The starting design is a 63-residue helical minibinder that lies against strands and loops of its target, the DNA mismatch repair protein MutT from Bacillota.

Starting design: SAAQVLKGFVENGRDAMAKFFIRFMFGMGASAEDVEREVNEDDDVPDETKKRIIQLAYEYAAE

Target: MVEYTICFLKKGDKILLLNREKPQWMGAWNGVGGKIEHSETPLVGALREIKEETGIYLQDITYKGKITWTDGITNFGCMYAFIAELPESYPYVTPIKIAEGILDWKDLTWILHPQNVGIADLKYYLPKMLDESTNYEYIFTYKDSELIDMTSIPLVQTFTV

The two are predicted to dock like this:
């Protein structure tokens, strides 16, 4: 199983998103993050990716749950999701071109708009992560490269270090 | 590891799922070269399986 992090840096009603410049994936906006490296915790990996991709140094971010990708037989990947609340006046001017693509502040209303069909799984879990205190495991089941099921399971409450 | 997931798909005759997972990895920022490196660094992947995974990764990258 491959393990990833994702972080939604939030400034008021805006989320900092990254559009990665891969030919196969141009036009896909997602949170900041990446693969968890050897011996990293999810938190350490998330903070490293935020620093590397945005140059923003954060000491504290909030864990909001886990996304799991499966075909019903094998869990082939998962992603630990975090939210970072920034001051509404946080001085970070976008768009910014980085090696990985383009960073830009996107309005939550645009991200979650019913007619924005680009990222179906993001629409499924982001409202819950923003609005609910309960953390979930969000399970996305694929068959023949098609998403066939999306469910959420409450995570057992644990103390996070 | 990605190499172990891809090994499982290919060895069980599930090349369509292996291609899907490679596409997924590319969406998360990996390149075909990253897939090749990870597969070659994993001593538990048989040589025939490595060749098939690498072939799928470069074929998909060229599409």
């Amino acid at each position: 199983m491959v393990e990833y992090t994702i972080c939604f840096l939030k400034k008021g009603d805006k989320i900092l998103l990254l559009n990665r410049e891969k030919p196969q994936w141009m036009g896909a906006w997602n949170g900041v993050g990446g693969k968890i490296e050897h011996s990293e915790t999810p938190l350490v990996g998330a903070l490293r990716e935020i620093k590397e991709e945005t140059g923003i140094y954060l000491q504290d971010i909030t864990y909001k749950g886990k996304i799991t990708w499966t075909d019903g037989i094998t869990n082939f990947g998962c992603m630990y999701a975090f939210i970072a609340e920034l001051p509404e006046s946080y001085p970070y001017v976008t768009p910014i071109k980085i090696a990985e693509g383009i960073l830009d502040w996107k309005d939550l209303t645009w991200i979650l708009h019913p007619q924005n069909v680009g990222i179906a799984d993001l629409k499924y879990y982001l409202p819950k992560m923003l609005d609910e205190s309960t953390n979930y495991e969000y399970i996305f089941t694929y068959k023949d490269s098609e998403l066939i099921d999306m469910t959420s399971i409450p995570l057992v409450q644990t103390f996070t270090v | 590891s990605a190499a172990q997931v891809l090994k499982g798909f290919v060895e069980n005759g599930r090349d369509a799922m292996a291609k899907f997972f490679i596409r997924f990895m590319f969406g998360m920022g990996a390149s075909a070269e990253d897939v090749e490196r990870e597969v070659n660094e994993d001593d538990d992947v048989p040589d025939e399986t490595k060749k098939r995974i690498i072939q799928l990764a470069y074929e998909y990258a060229a599409e």

The binder's second helix supplies most of the contacts. Its F20 and F21 join V5 and F9 from the first helix around target F76, while binder F24 and M28 meet target Y4. Two salt bridges link binder R14 to target D71 and binder E38 to target K35. All structures and outcomes here are computed, so statements about binding describe predicted interface quality, untested by experiment.

Each round makes one swap in the template, meaning the best design so far, and is judged against it.

## Round 1: M25W

What happens when M25W puts a bulky ring on the second helix? The variant is a poorer predicted binder. Methionine only grazes target Y4, whereas tryptophan forms a hydrogen bond to it. The rigid ring may cost more to accommodate than that bond repays, and the template keeps M25.

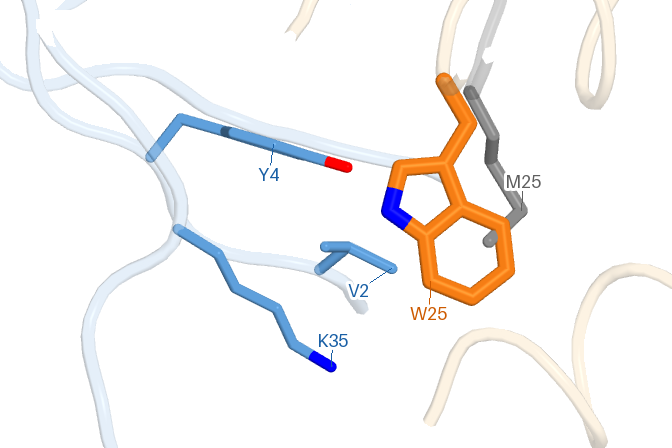
M25W beside target V2, Y4 and K35, with the old side chain gray, the new one orange and target residues blue. Each close-up shows one of several predicted models, with close polar atoms joined by dashes; a bond that most other predictions lack is treated as absent in the text.

## Round 2: F20S

Can a small polar residue serve on the same helix, as in F20S? This swap is predicted to weaken binding greatly. Phenylalanine rests against target F76, Y142 and S145, and with serine the binder has no reliable placement. A broad nonpolar surface is probably needed beside those two target rings, so F20 stays.

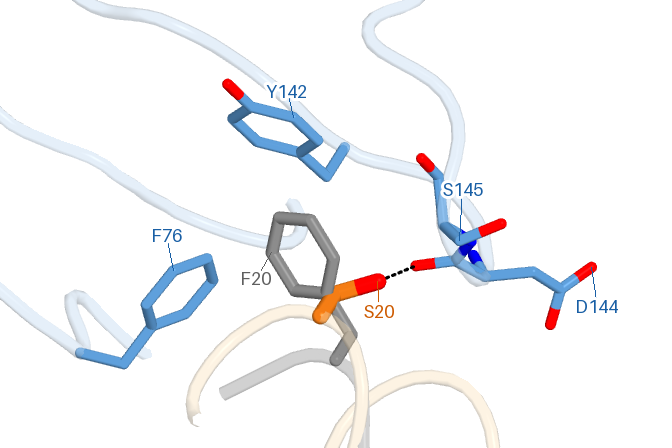
F20S with target F76, Y142, D144 and S145.

## Round 3: M17Y

How does M17Y fare, one turn earlier in the helix? It gives a far poorer predicted binder and is dropped. Methionine lightly brushes target D71, F76, D144 and S145, while tyrosine leaves the binder's position uncertain. Perhaps this space admits a flexible chain but cannot take a stiff ring.

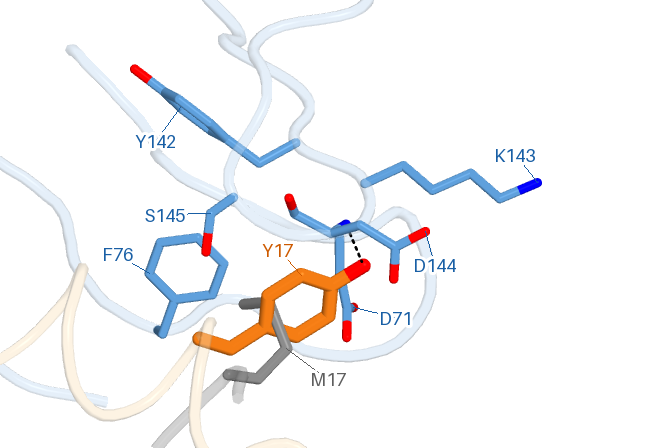
M17Y among target D71, F76, Y142, D144 and S145.

## Round 4: Y60F

Does removing a hydroxyl from the fourth helix with Y60F matter? Predicted binding is about the same. Tyrosine skims target Q24 and W25, and phenylalanine settles against that tryptophan. Either ring seems acceptable here, and the template retains Y60.

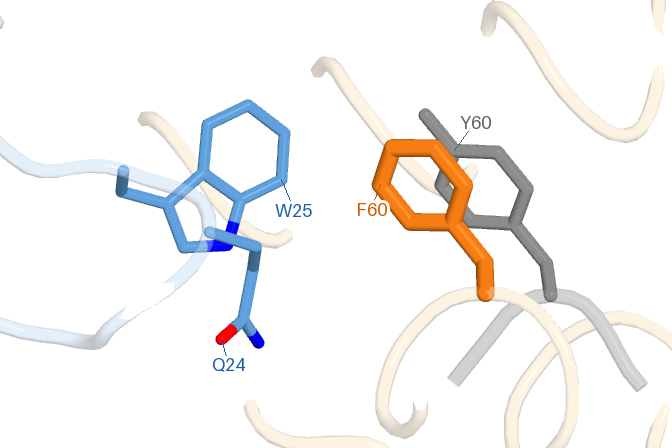
Y60F next to target Q24 and W25.

## Round 5: R14M

What follows when R14M takes a charge off the loop before the second helix? Binding is predicted to weaken sharply. Arginine forms a salt bridge with target D71, which neutral methionine cannot do, and the variant has no dependable pose. The lost charge pair is the likely cause, and R14 remains.

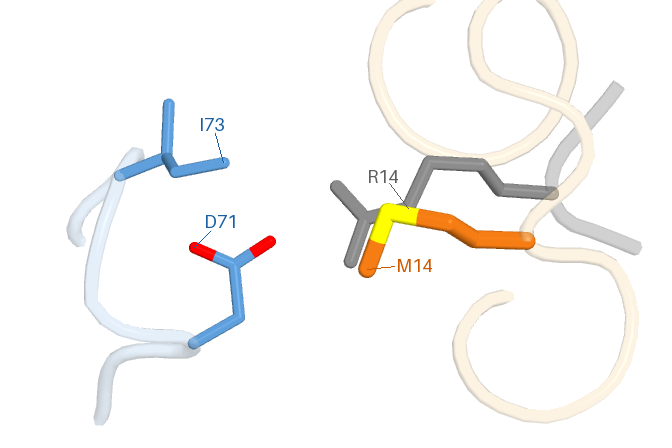
R14M near target D71 and I73.

## Round 6: M28I

Are two nonpolar residues interchangeable in M28I, late in the second helix? The swap is predicted to weaken binding and is set aside. Methionine lies against target Y4, but the isoleucine variant cannot be placed with confidence. Its shorter, branched side chain may lack the necessary reach.

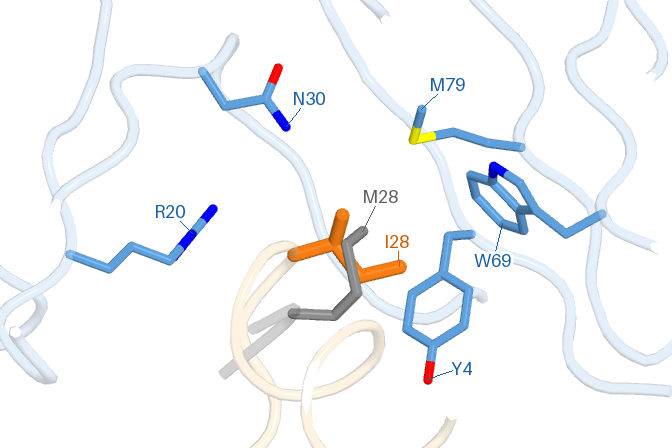
M28I with target Y4, W69 and M79.

## Round 7: A30W

What does A30W do in the loop after the second helix? It leaves predicted binding essentially level. Alanine has no lasting contact with the target, whereas tryptophan hydrogen-bonds to target Y4 and leans on target K35. The contacts do not explain why this brings no gain, and the template is unchanged.

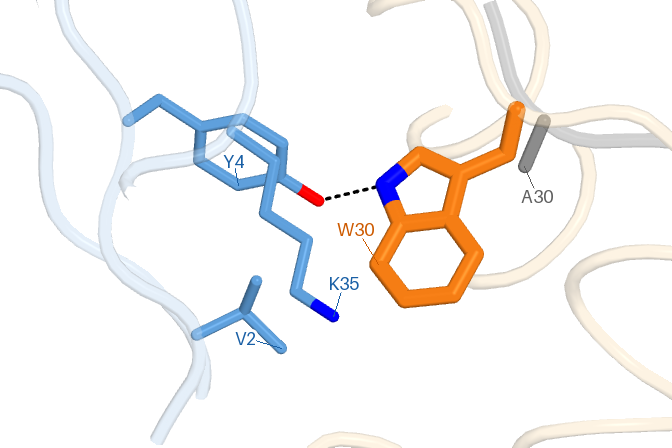
A30W beside target V2, Y4 and K35.

## Round 8: F9D

How does the first helix take an acid, through F9D? The result is a much poorer predicted binder. Phenylalanine sits against target F76, and with aspartate no convincing arrangement emerges. A short, charged group is presumably a bad partner for that nonpolar ring, so the swap is discarded.

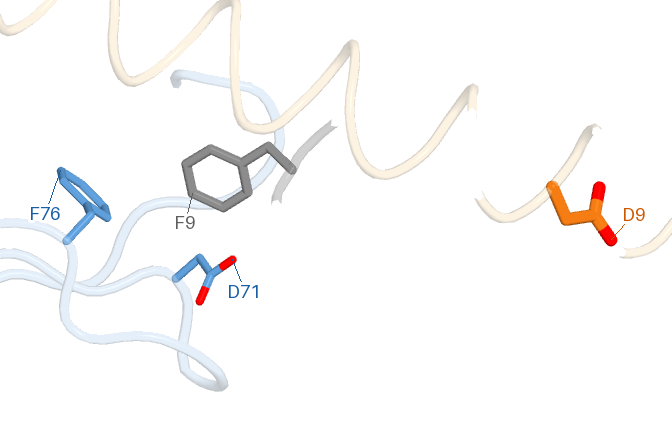
F9D laid onto the earlier design's pose, with target D71 and F76.

## Round 9: F9I

What if the same position stays nonpolar, with F9I? This is also predicted to weaken binding, though less severely. The pose is again uncertain, so nothing clearly replaces the contact with target F76. Together the two swaps suggest that nonpolar character helps and that the ring's size or flat shape matters too. F9 stays.

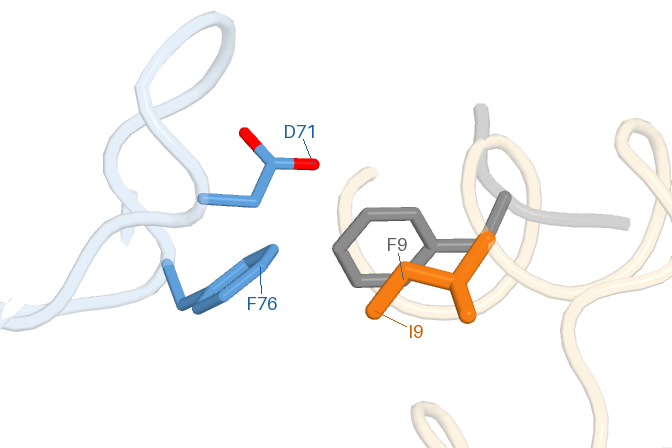
F9I near target D71 and F76.

## Round 10: R14I

Does a branched side chain suit the first connecting loop, as in R14I? The variant is a far poorer predicted binder and is not kept. Isoleucine cannot reproduce arginine's salt bridge to target D71, and the binder's placement becomes doubtful. As with methionine, nonpolar bulk appears to be no substitute for charge.

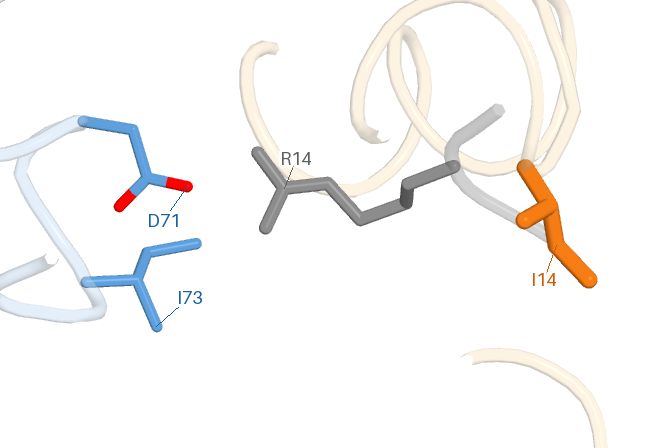
R14I beside target D71 and I73.

## Round 11: G29M

What comes of adding a side chain just past the second helix with G29M? Binding is predicted to weaken. Glycine scarcely meets target R20, while methionine presses against both R20 and E100 of the target. Those charged residues may be poor company for it, or the loop may need glycine's backbone freedom. The template keeps G29.

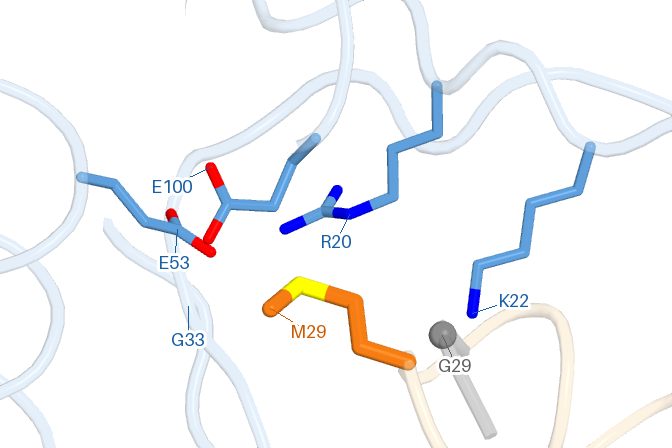
G29M with target R20, K22 and E100.

## Round 12: F26I

What happens when F26I takes a ring off the second helix? Predicted binding hardly moves. Phenylalanine lies on target W25, and isoleucine meets target K22 instead. One contact plausibly makes up for the other, and the template stays as it is.

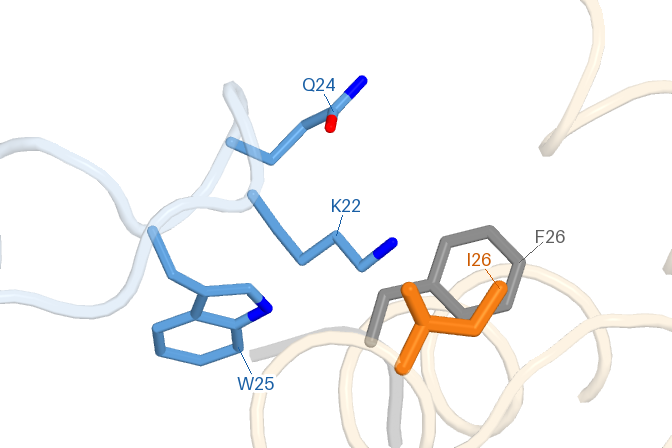
F26I near target K22, Q24 and W25.

## Round 13: R14D

And if R14D reverses the loop's charge? This makes a poorer predicted binder, so arginine is retained. The salt bridge to target D71 gives way to an unreliable pose. All three replacements remove the positive charge, which probably accounts for their losses. The contacts do not explain why aspartate, an acid like its target neighbor, costs less than the nonpolar residues.

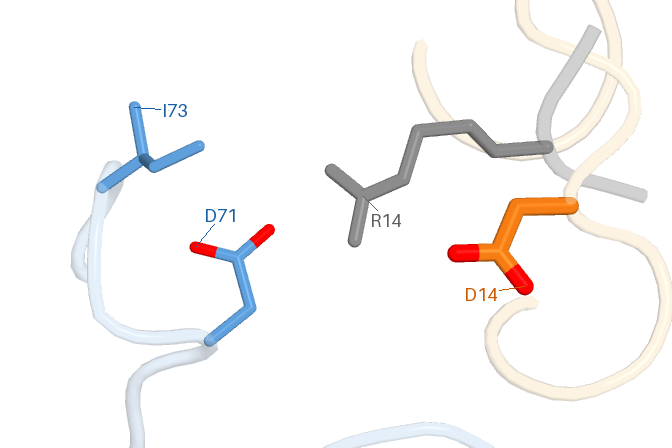
R14D with target D71 and I73.

## Round 14: F26M

How does a flexible chain compare with a ring in F26M? The two designs are about equal as predicted binders. Methionine preserves phenylalanine's packing against target W25 and adds a hydrogen bond to it involving the backbone. This position seems to tolerate several nonpolar shapes, and F26 remains in the template.

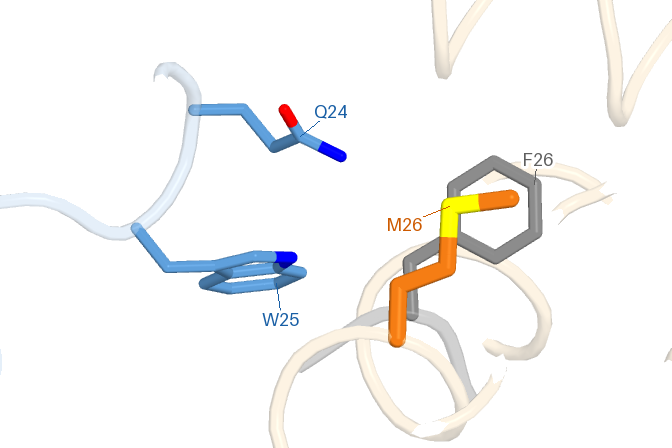
F26M beside target Q24 and W25.

## Round 15: F24I

What does F24I do in the middle of the second helix? It is predicted to strengthen binding greatly, and the variant becomes the template. Phenylalanine touches target Y4 and W69, and of those two isoleucine keeps only W69. The contacts alone do not explain the gain. One possibility is that the ring crowds the interface and a compact side chain lets the helix seat better.

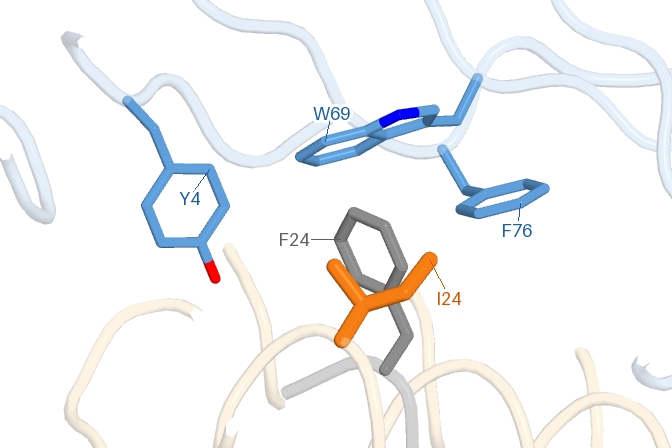
F24I among target Y4, W69 and F76.

## Round 16: A30E

With binder I24 in place, what does an acid do in the following loop, through A30E? It yields a better predicted binder and is carried forward. Where alanine makes no consistent contact, glutamate packs against target Y4, hydrogen-bonds to it and forms a salt bridge with target K35. Tryptophan reaches the same two residues without benefit, which points to the charge, although that comparison spans different templates.

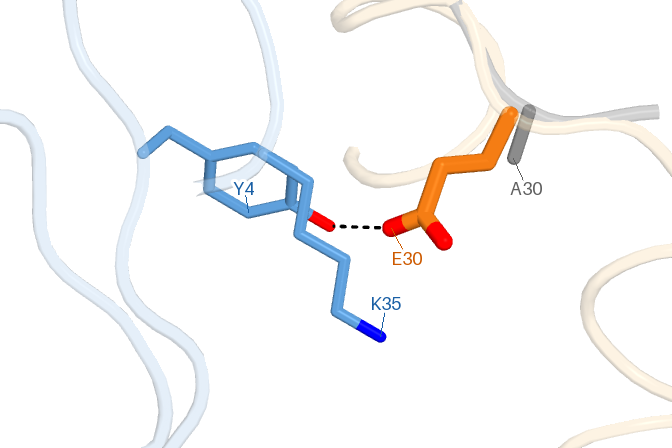
A30E with target Y4 and K35.

## Round 17: F21M

What results when F21M trades a second-helix ring for a flexible chain? Binding is predicted to strengthen, and the swap joins the template. Phenylalanine contacts target V2 and F76, while methionine holds only F76. Elsewhere, binder A16 and F20 gain packing against target D144, and binder E30 gains a backbone hydrogen bond with target K22, while binder I24 gives up a contact with target F76. The slimmer side chain may allow the whole helix to adjust its fit.

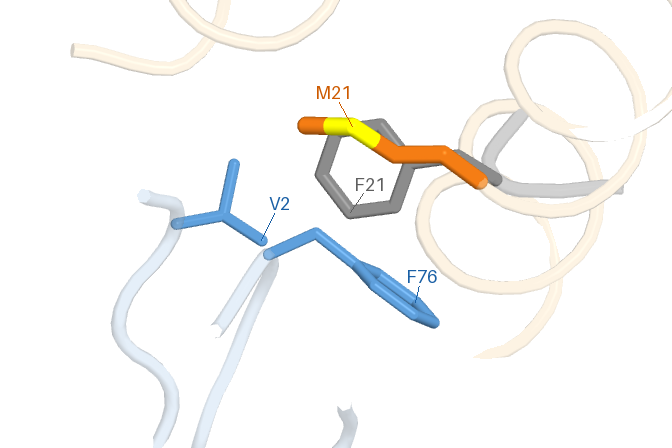
F21M beside target V2 and F76.

## The resulting design

The best design overall carries F21M/F24I/A30E. It is a far better predicted binder than the start, and its interface is modelled with confidence.

Final sequence: SAAQVLKGFVENGRDAMAKFMIRIMFGMGESAEDVEREVNEDDDVPDETKKRIIQLAYEYAAE

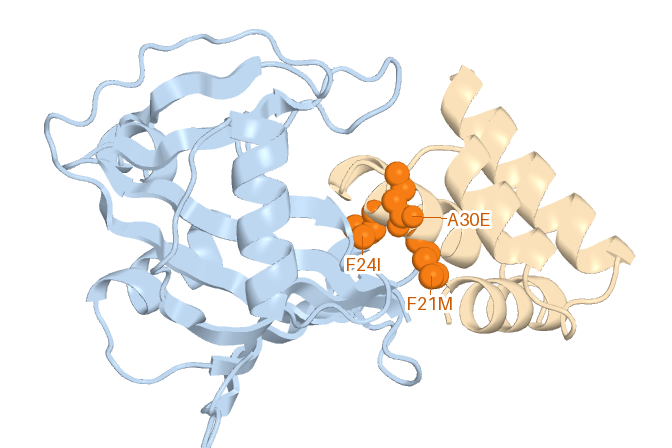
The whole final complex, with the target pale blue, the binder pale orange and the side chains of F21M/F24I/A30E as orange spheres.

## What this target wants

The predictions favor a nonpolar face fitted around target F76 and extending to target W69 and Y4. On the binder, F9 and F20 do best as aromatic rings among the residues tried, with V5, M17 and M21 completing the cluster around target F76. Flexible methionine is preferred to a ring at binder positions 17, 21 and 25, and to isoleucine at 28, where it finally reaches target Y4, W69 and M79. Position 24 favors compact isoleucine against target W69.

Around that face, the predictions favor complementary charges: binder R14 opposite target D71, and binder E30 opposite target K35, which also pairs with the unvaried binder E38. Binder positions 26 and 60 tolerate the nonpolar replacements tried.

The changes to avoid in the binder, on these predictions, are removing the positive charge at 14, losing the rings at 9 or 20, and putting bulkier residues at 17, 25 or the loop glycine at 29. Added contacts alone are an unreliable guide, and matching shape and charge appears to count for more.